Substitutions in an antibody Fv against a Chloroflexota cytoplasmic protein

Target, a cytoplasmic protein from unclassified Chloroflexota (possibly one domain of it): MSLGVCTIQLRLPENHSLKDKRKVLKSVIARVRNKYNVAIAELDDQDLWQLATLGVACLSNDAQQVDKVLSKVVDFIAESRLDAEILDYHIEIMPFP

Starting Fv: VH: QVQLQESGAELVRPGASVKLSCKASGYSIGYNSMNWVKQRPGQGLEWIGNIRPGVGATNYNQKFKDKATLTVDKSSNTAYIQLSSPTSEDSAVYYCTRYTGGAYYWGQGTTLTVSA VL: DIQLTQSPALMSASPGEKVTMTCSASSSVGIIYWYQQKPRSSPKPWIYLTSKLVSGVPARFSGSGSGTSYSLTISSMEAEDAATYYCQQFFDYPWTFGGGTKLELK

Folding the sequences together gives this model.
């Protein structure tokens, strides 16, 4: 069984408060959950209004399927949200347990 | 390691449009924003704008909106800046820069000289 | 546009001296990035997220600040630290840079 994790670093250029950041992140998280069978959450509690880190996790018996799903999540965020710019991302796949 | 390779120095006459390139090596230009910065001799740094290759969205510094056009060729993994109607004010070093590992890393720069 | 003002524009320091330079923003920016630039070279990322050192940056460097007031400090000057240092904000478009502080070895 394979566990995939993906960290996504975002810039939120129109945010001027933590409230604005939370609104954008909730929307991104909800849209990803609605379309993909993944766990997703914000990983960093820093008080930086325009920066966020999302964590995404996926389990499957097929490592190639895990990579495919996580890559599609990255594509979805990049293409559907002009107010959330991807700065960097990293996918790591490991045995589980 | 990922590197940003910029095109070589250019000498152009006033009015002769010029296009500078920035090729990413090591991984796809993908969705990562590419930023462009101008540095005139003895002057500071000015952000020109950026482009998001995945959606093609651009943000321009208003100062450069009518001067610079940012494009990307995803198949060649190369970003471009085109400067229209160059004048001596456009003589500068032009950098591309992108985010990785928490920071913005810069290409080596392209020197543009617009002759009198 | 958010204006960044760096002070001093030019300074000198002998080996071993403590060096402090400042970056003041016209409005609150939250975070500041710092770059080191030597002649005939591109700017190198030096300090990110106000206080975090880029990999390979000597531990004698530090960054601090919040709101509109930020600084870069070298605890003990070394010859290789002679360079121009720029601060940068990306809180609002257009992104802006300070005018630079040129640090020379005395």
């Amino acid at each position: 069984m394979s566990l995939g994790v993906c960290t996504i670093q975002l810039r939120l250029p129109e945010n001027h408060s933590l409230k604005d950041k939370r609104k954008v992140l909730k929307s991104v998280i909800a849209r990803v959950r609605n379309k993909y069978n993944v766990a997703i959450a914000e990983l960093d509690d820093q008080d930086l209004w325009q920066l966020a880190t999302l964590g995404v996790a996926c389990l499957s018996n097929d490592a190639q399927q895990v990579d495919k799903v996580l890559s599609k999540v990255v594509d979805f965020i990049a293409e559907s949200r002009l107010d959330a710019e991807i700065l960097d991302y990293h996918i790591e796949i490991m045995p589980f347990p | 390691q990922v590197q940003l390779q910029e095109s070589g120095a250019e000498l152009v006459r006033p009015g002769a449009s010029v296009k500078l390139s920035c090729k990413a090596s090591g991984y796809s230009i993908g969705y990562n924003s590419m930023n462009w910065v101008k540095q005139r001799p003895g002057q500071g740094l000015e952000w020109i704008g950026n482009i998001r290759p995945g959606v093609g969205a651009t943000n321009y510094n208003q100062k450069f909106k009518d001067k610079a056009t940012l494009t990307v060729d995803k198949s060649s993994n190369t970003a471009y800046i085109q400067l229209s109607s160059p004048t001596s004010e456009d003589s500068a070093v032009y950098y591309c820069t992108r985010y990785t590992g928490g920071a913005y890393y810069w290409g080596q720069g392209t020197t543009l000289t617009v002759s009198a | 546009d958010i204006q960044l003002t760096q002070s001093p524009a030019l300074m000198s320091a002998s080996p071993g001296e403590k060096v402090t330079m400042t970056c003041s923003a016209s409005s609150s920016v939250g975070i500041i990035y710092w770059y080191q630039q030597k002649p005939r070279s591109s700017p190198k990322p030096w300090i990110y997220l106000t206080s975090k050192l880029v990999s390979g940056v000597p531990a004698r460097f530090s960054g601090s600040g919040s709101g509109t007031s930020y600084s870069l400090t070298i605890s003990s000057m070394e010859a290789e630290d002679a360079a121009t240092y720029y601060c940068q904000q990306f809180f609002d478009y257009p992104w802006t840079f300070g005018g630079g502080t040129k640090l020379e070895l005395k």

The site spanned a helix (target V74, D75, A78, E79), strands (including Q9, R11, L51 and E85 through Y89) and loops (including P13 through H16 and L48 through Q50). At the start, the heavy chain covered the helix, E85 and L87, while light-chain CDR-L3 lay against R11 and the loops. Numbering is sequential along each chain, and residues without a chain label belong to the target. All structures and binding changes were computed, and none was measured in the lab.

Candidate 1. Heavy-chain S33R was predicted to be severely damaging. The CDR-H1 serine had hydrogen-bonded to and packed against E85. Arginine might seem a natural partner for that acid, but no reliable complex emerged, perhaps because the long side chain did not fit. The starting design remained the running best.

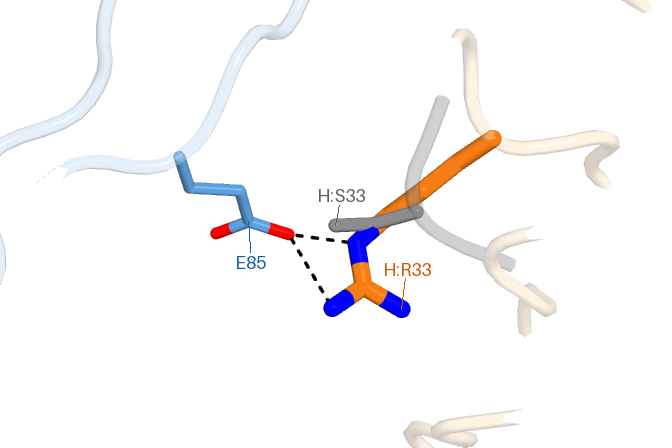
Heavy-chain S33R near E85, with the old side chain gray, the new one orange and target residues blue. In every panel, a dashed line is a polar contact in that particular model; the text follows the consensus of the predictions, so the two can differ.

Candidate 2. Heavy-chain Y31H improved predicted binding and became the running best. Tyrosine had rested on V74, D75 and A78 and hydrogen-bonded to D75 and E79. Histidine kept only the D75 bond and the packing on D75 and A78. Elsewhere, heavy-chain Y99 and Y104 gained bonds to Q9 and R11, while the light chain lost bonds to R11. The smaller ring may have let the Fv settle differently.

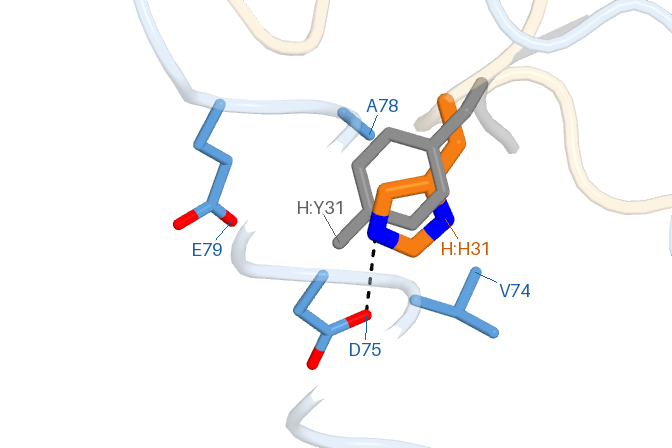
Heavy-chain Y31H beside V74, D75, A78 and E79.

Candidate 3. Light-chain F91Q left predicted binding essentially unchanged and was not kept. Like phenylalanine, glutamine lay against H16, W49 and Q50, and it added a hydrogen bond to the N15 backbone. This CDR-L3 position apparently did not require an aromatic ring.

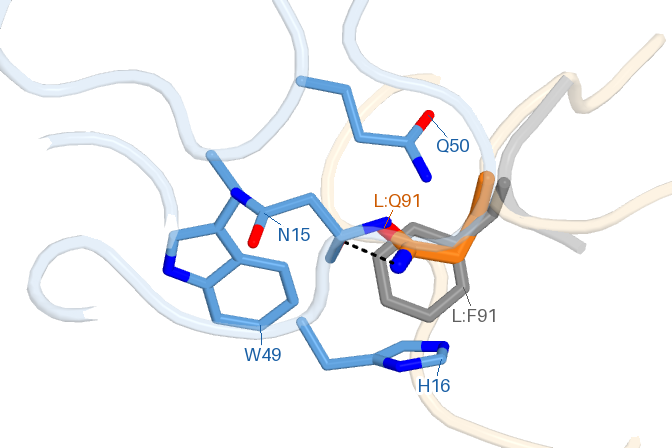
Light-chain F91Q among N15, H16, W49 and Q50.

Candidate 4. Heavy-chain N32Q came out ahead in the prediction and was carried forward. Asparagine had hydrogen-bonded to the L87 backbone. Glutamine preserved that bond, packed on L87 and also bonded to D88, so the extra methylene probably gave the amide useful reach along the strand.

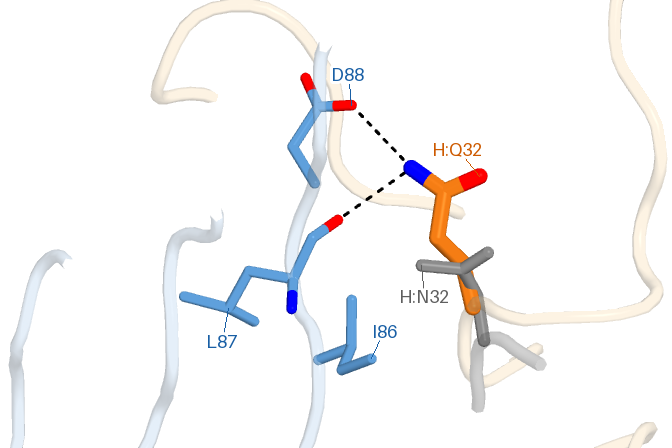
Heavy-chain N32Q along I86, L87 and D88.

Candidate 5. With light-chain F90Q, predicted binding was weaker, and the running best stood. Phenylalanine had packed against R11, whereas glutamine only grazed R11 and Q50. Heavy-chain Y104 also lost its bond to R11. A broad ring likely supported the arginine better than a flexible amide could.

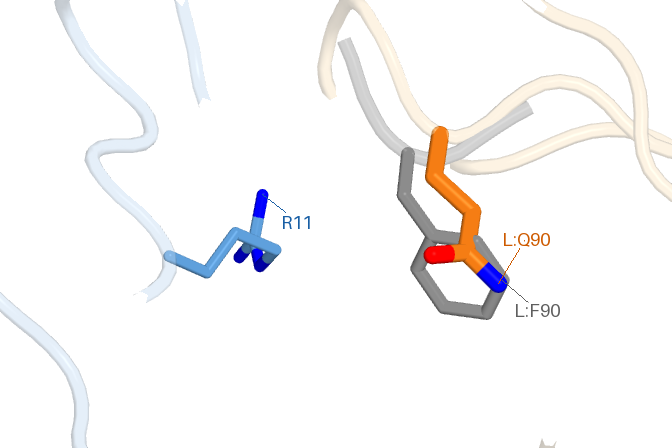
Light-chain F90Q next to R11.

Candidate 6. Heavy-chain S33E and light-chain F91L together were predicted to boost binding, and both entered the running best. Glutamate gave up serine's hydrogen bond to E85 and packed on L87, despite sitting near the like charge of E85. Leucine retained the contacts with H16, W49 and Q50, while its backbone bonded to R11 and the E14 backbone. Neither substitution was tested alone, so the gain could not be assigned to either.

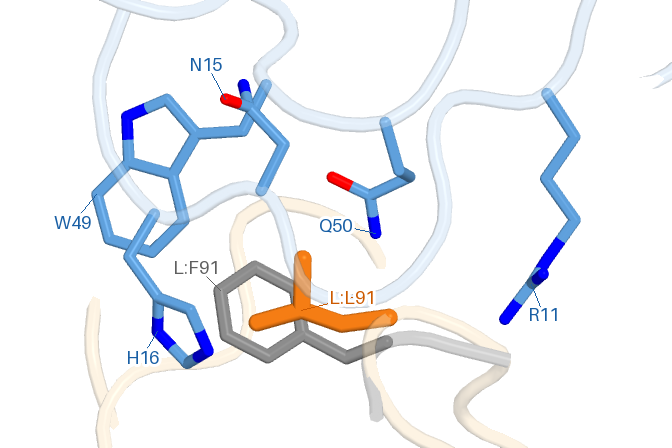
Light-chain F91L with R11, N15, H16, W49 and Q50.

Candidate 7. Heavy-chain R52A reduced predicted binding and was dropped. The CDR-H2 arginine had packed on E85 and formed a salt bridge with it, while alanine scarcely reached I86. Heavy-chain H31 also traded its D75 bond for contacts with Y89. Removing most of the side chain probably left E85 poorly supported.

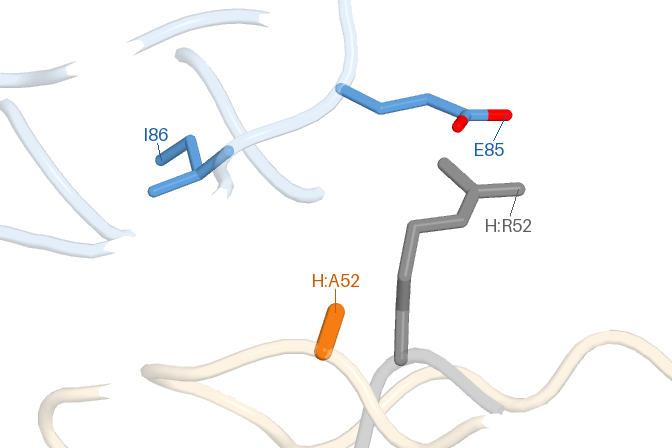
Heavy-chain R52A near E85 and I86.

Candidate 8. Heavy-chain H31Y came out behind the running best in the prediction, so histidine stayed. Tyrosine matched its packing on V74, D75 and A78 and its bond to D75, and added packing on Y89. These contacts did not explain the loss, but the preference for histidine agreed with candidate 2.

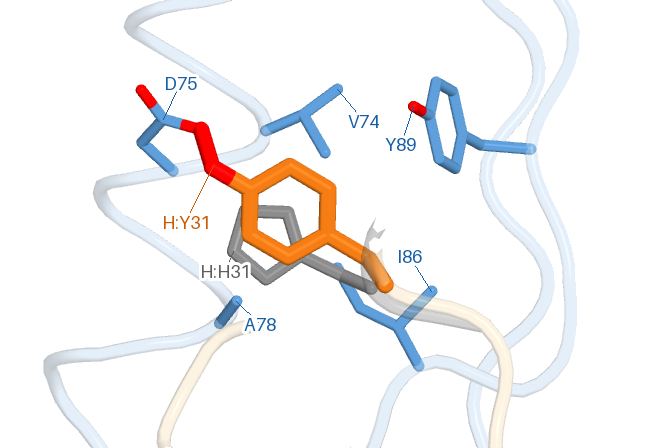
Heavy-chain H31Y with V74, D75, A78, I86 and Y89.

Candidate 9. Heavy-chain G102S was predicted to diminish binding sharply and was discarded. The CDR-H3 glycine had only brushed Q9, and serine made no consistent target contact. Elsewhere, heavy-chain Q32 lost its packing on D88, and light-chain Y93 lost its bond to R11. The loop may have depended on glycine's small size or backbone freedom.

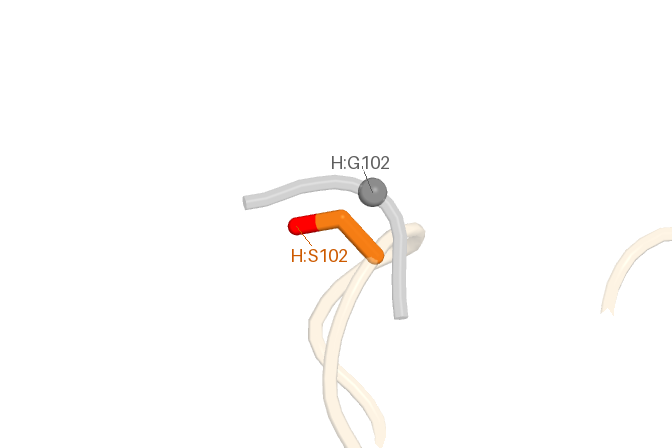
Heavy-chain G102S, with no target residue close enough to be drawn.

Candidate 10. Heavy-chain R52H was predicted to be advantageous and became the running best. Histidine still packed on E85, though without arginine's salt bridge, and heavy-chain H31 and V55 gained packing on Y89 and A78, respectively. Taken with the alanine result, this suggested that covering E85 mattered more than pairing with its charge.

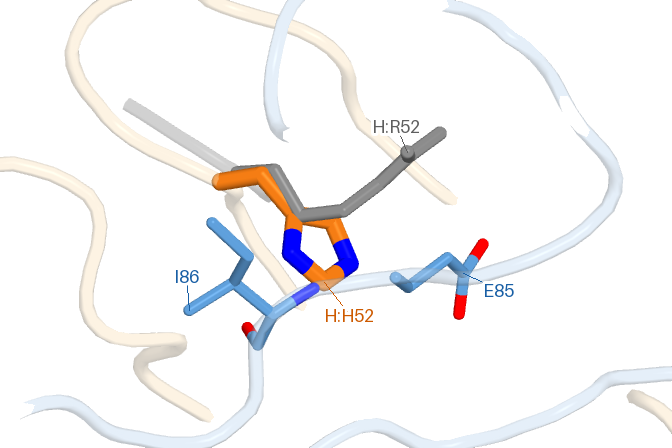
Heavy-chain R52H beside E85 and I86.

Candidate 11. Heavy-chain Y99R with light-chain V29I made predicted binding much weaker, and neither was kept. Tyrosine had packed on Q9 and L87, while valine had made only glancing contact with W49. The variant had no dependable docking arrangement. Replacing a ring with a charge beside L87 was a plausible cause, but the two substitutions were not separated.

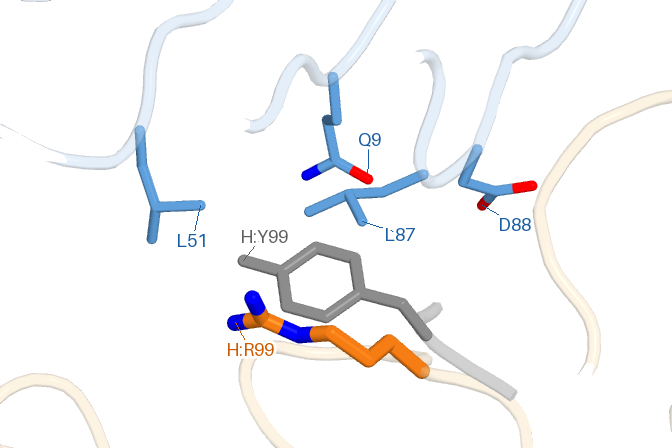
Heavy-chain Y99R laid onto the earlier design's pose, with Q9, L51, L87 and D88.

Candidate 12. Heavy-chain R98H greatly reduced predicted binding, leaving the running best in place. The CDR-H3 arginine had formed a salt bridge with D88, but histidine held no lasting contact with the target. Unlike at heavy-chain position 52, arginine's reach and positive charge appeared to be needed here.

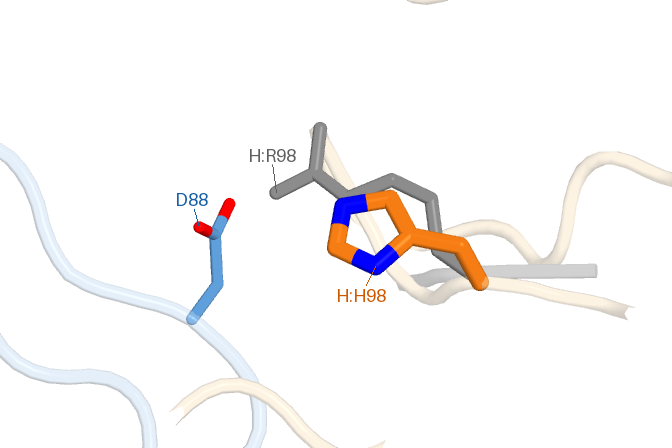
Heavy-chain R98H near D88.

Candidate 13. Light-chain Y93H fell far behind in the prediction and was set aside. Tyrosine had hydrogen-bonded to R11 and E85 and packed on both, as well as on P13. Histidine kept a bond to R11 and gained one from its backbone to E14, but lost the packing and the E85 bond. It was probably too short to span these neighboring strands.

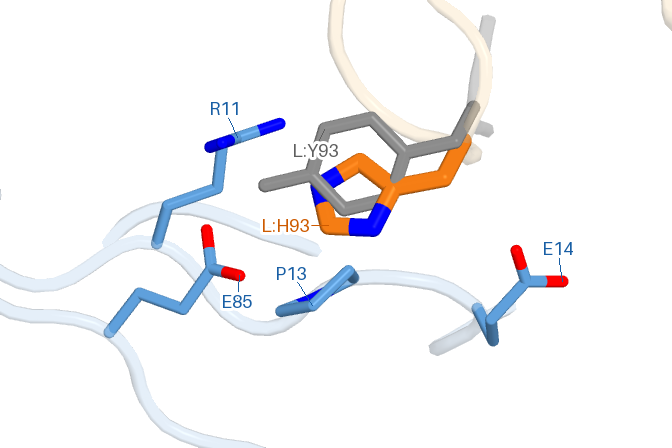
Light-chain Y93H among R11, P13, E14 and E85.

Candidate 14. Heavy-chain E33A combined with light-chain S28T was predicted to be highly damaging, and the running best was retained. Glutamate had packed on L87 and shared a backbone-to-backbone hydrogen bond with it, whereas alanine made only faint contact with E85. Threonine packed on W49, which serine had merely skimmed. Losing the hold on L87 may have outweighed that gain, though neither substitution was isolated.

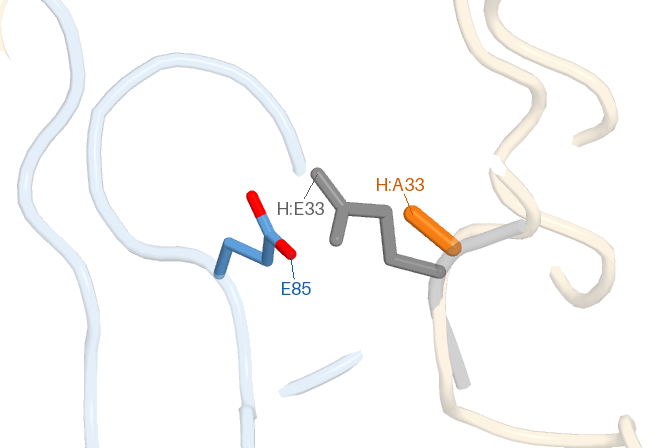
Heavy-chain E33A near E85, with the old binder laid onto the new pose.

Candidate 15. Predicted binding was much weaker with heavy-chain E33P, which was not adopted. Proline packed on I86 but lost both the packing and the backbone bond to L87, and heavy-chain Y99 lost its packing on Q9. Proline restricts the backbone and lacks an amide hydrogen, either of which could have disturbed pairing with the target strand.

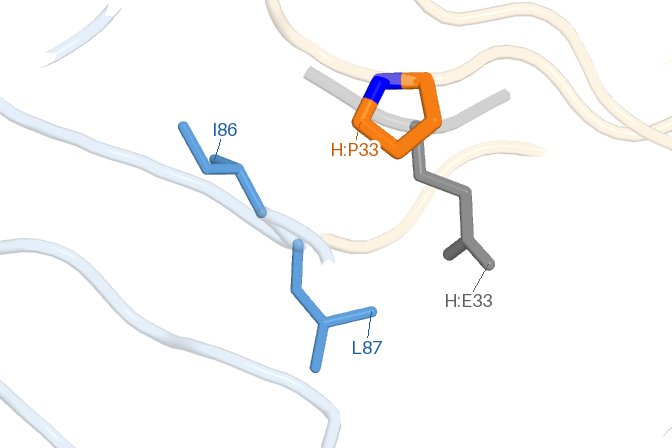
Heavy-chain E33P beside I86 and L87.

The overall best was candidate 10, carrying heavy-chain Y31H, N32Q, S33E and R52H and light-chain F91L. Its modelled interface was confident, and its predicted binding was far stronger than that of the starting design.

Final Fv: VH: QVQLQESGAELVRPGASVKLSCKASGYSIGHQEMNWVKQRPGQGLEWIGNIHPGVGATNYNQKFKDKATLTVDKSSNTAYIQLSSPTSEDSAVYYCTRYTGGAYYWGQGTTLTVSA VL: DIQLTQSPALMSASPGEKVTMTCSASSSVGIIYWYQQKPRSSPKPWIYLTSKLVSGVPARFSGSGSGTSYSLTISSMEAEDAATYYCQQFLDYPWTFGGGTKLELK

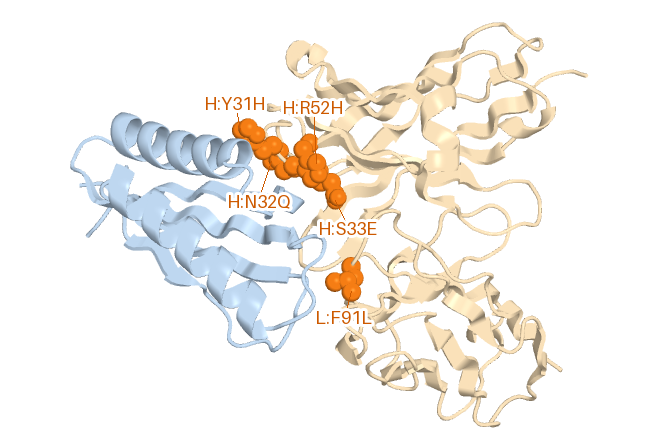
The final complex, with the target pale blue, the binder pale orange and the side chains that differ from the start as orange spheres.

The predictions favored a heavy chain fitted closely to the helix and the strand from E85 to Y89. That meant histidine at heavy-chain 31 against D75, glutamine at 32 reaching D88, histidine at 52 covering E85, and arginine at 98 pairing with D88. Heavy-chain E33 and Y99 both packed on L87, although their side chains' individual contributions remained uncertain. On the light chain, the predictions favored aromatic residues around R11: phenylalanine at 90 and tyrosine at 93, which also reached E85. Light-chain 91 was more permissive, accommodating phenylalanine, glutamine or leucine against H16 and Q50.

The predictions argued against arginine or proline at heavy-chain 33, alanine at 52, histidine at 98 and serine in place of G102, and against glutamine at light-chain 90 or histidine at 93. Although the heavy chain faced an acidic surface, positive charge was clearly favored only opposite D88. Near E85, fit appeared to matter more.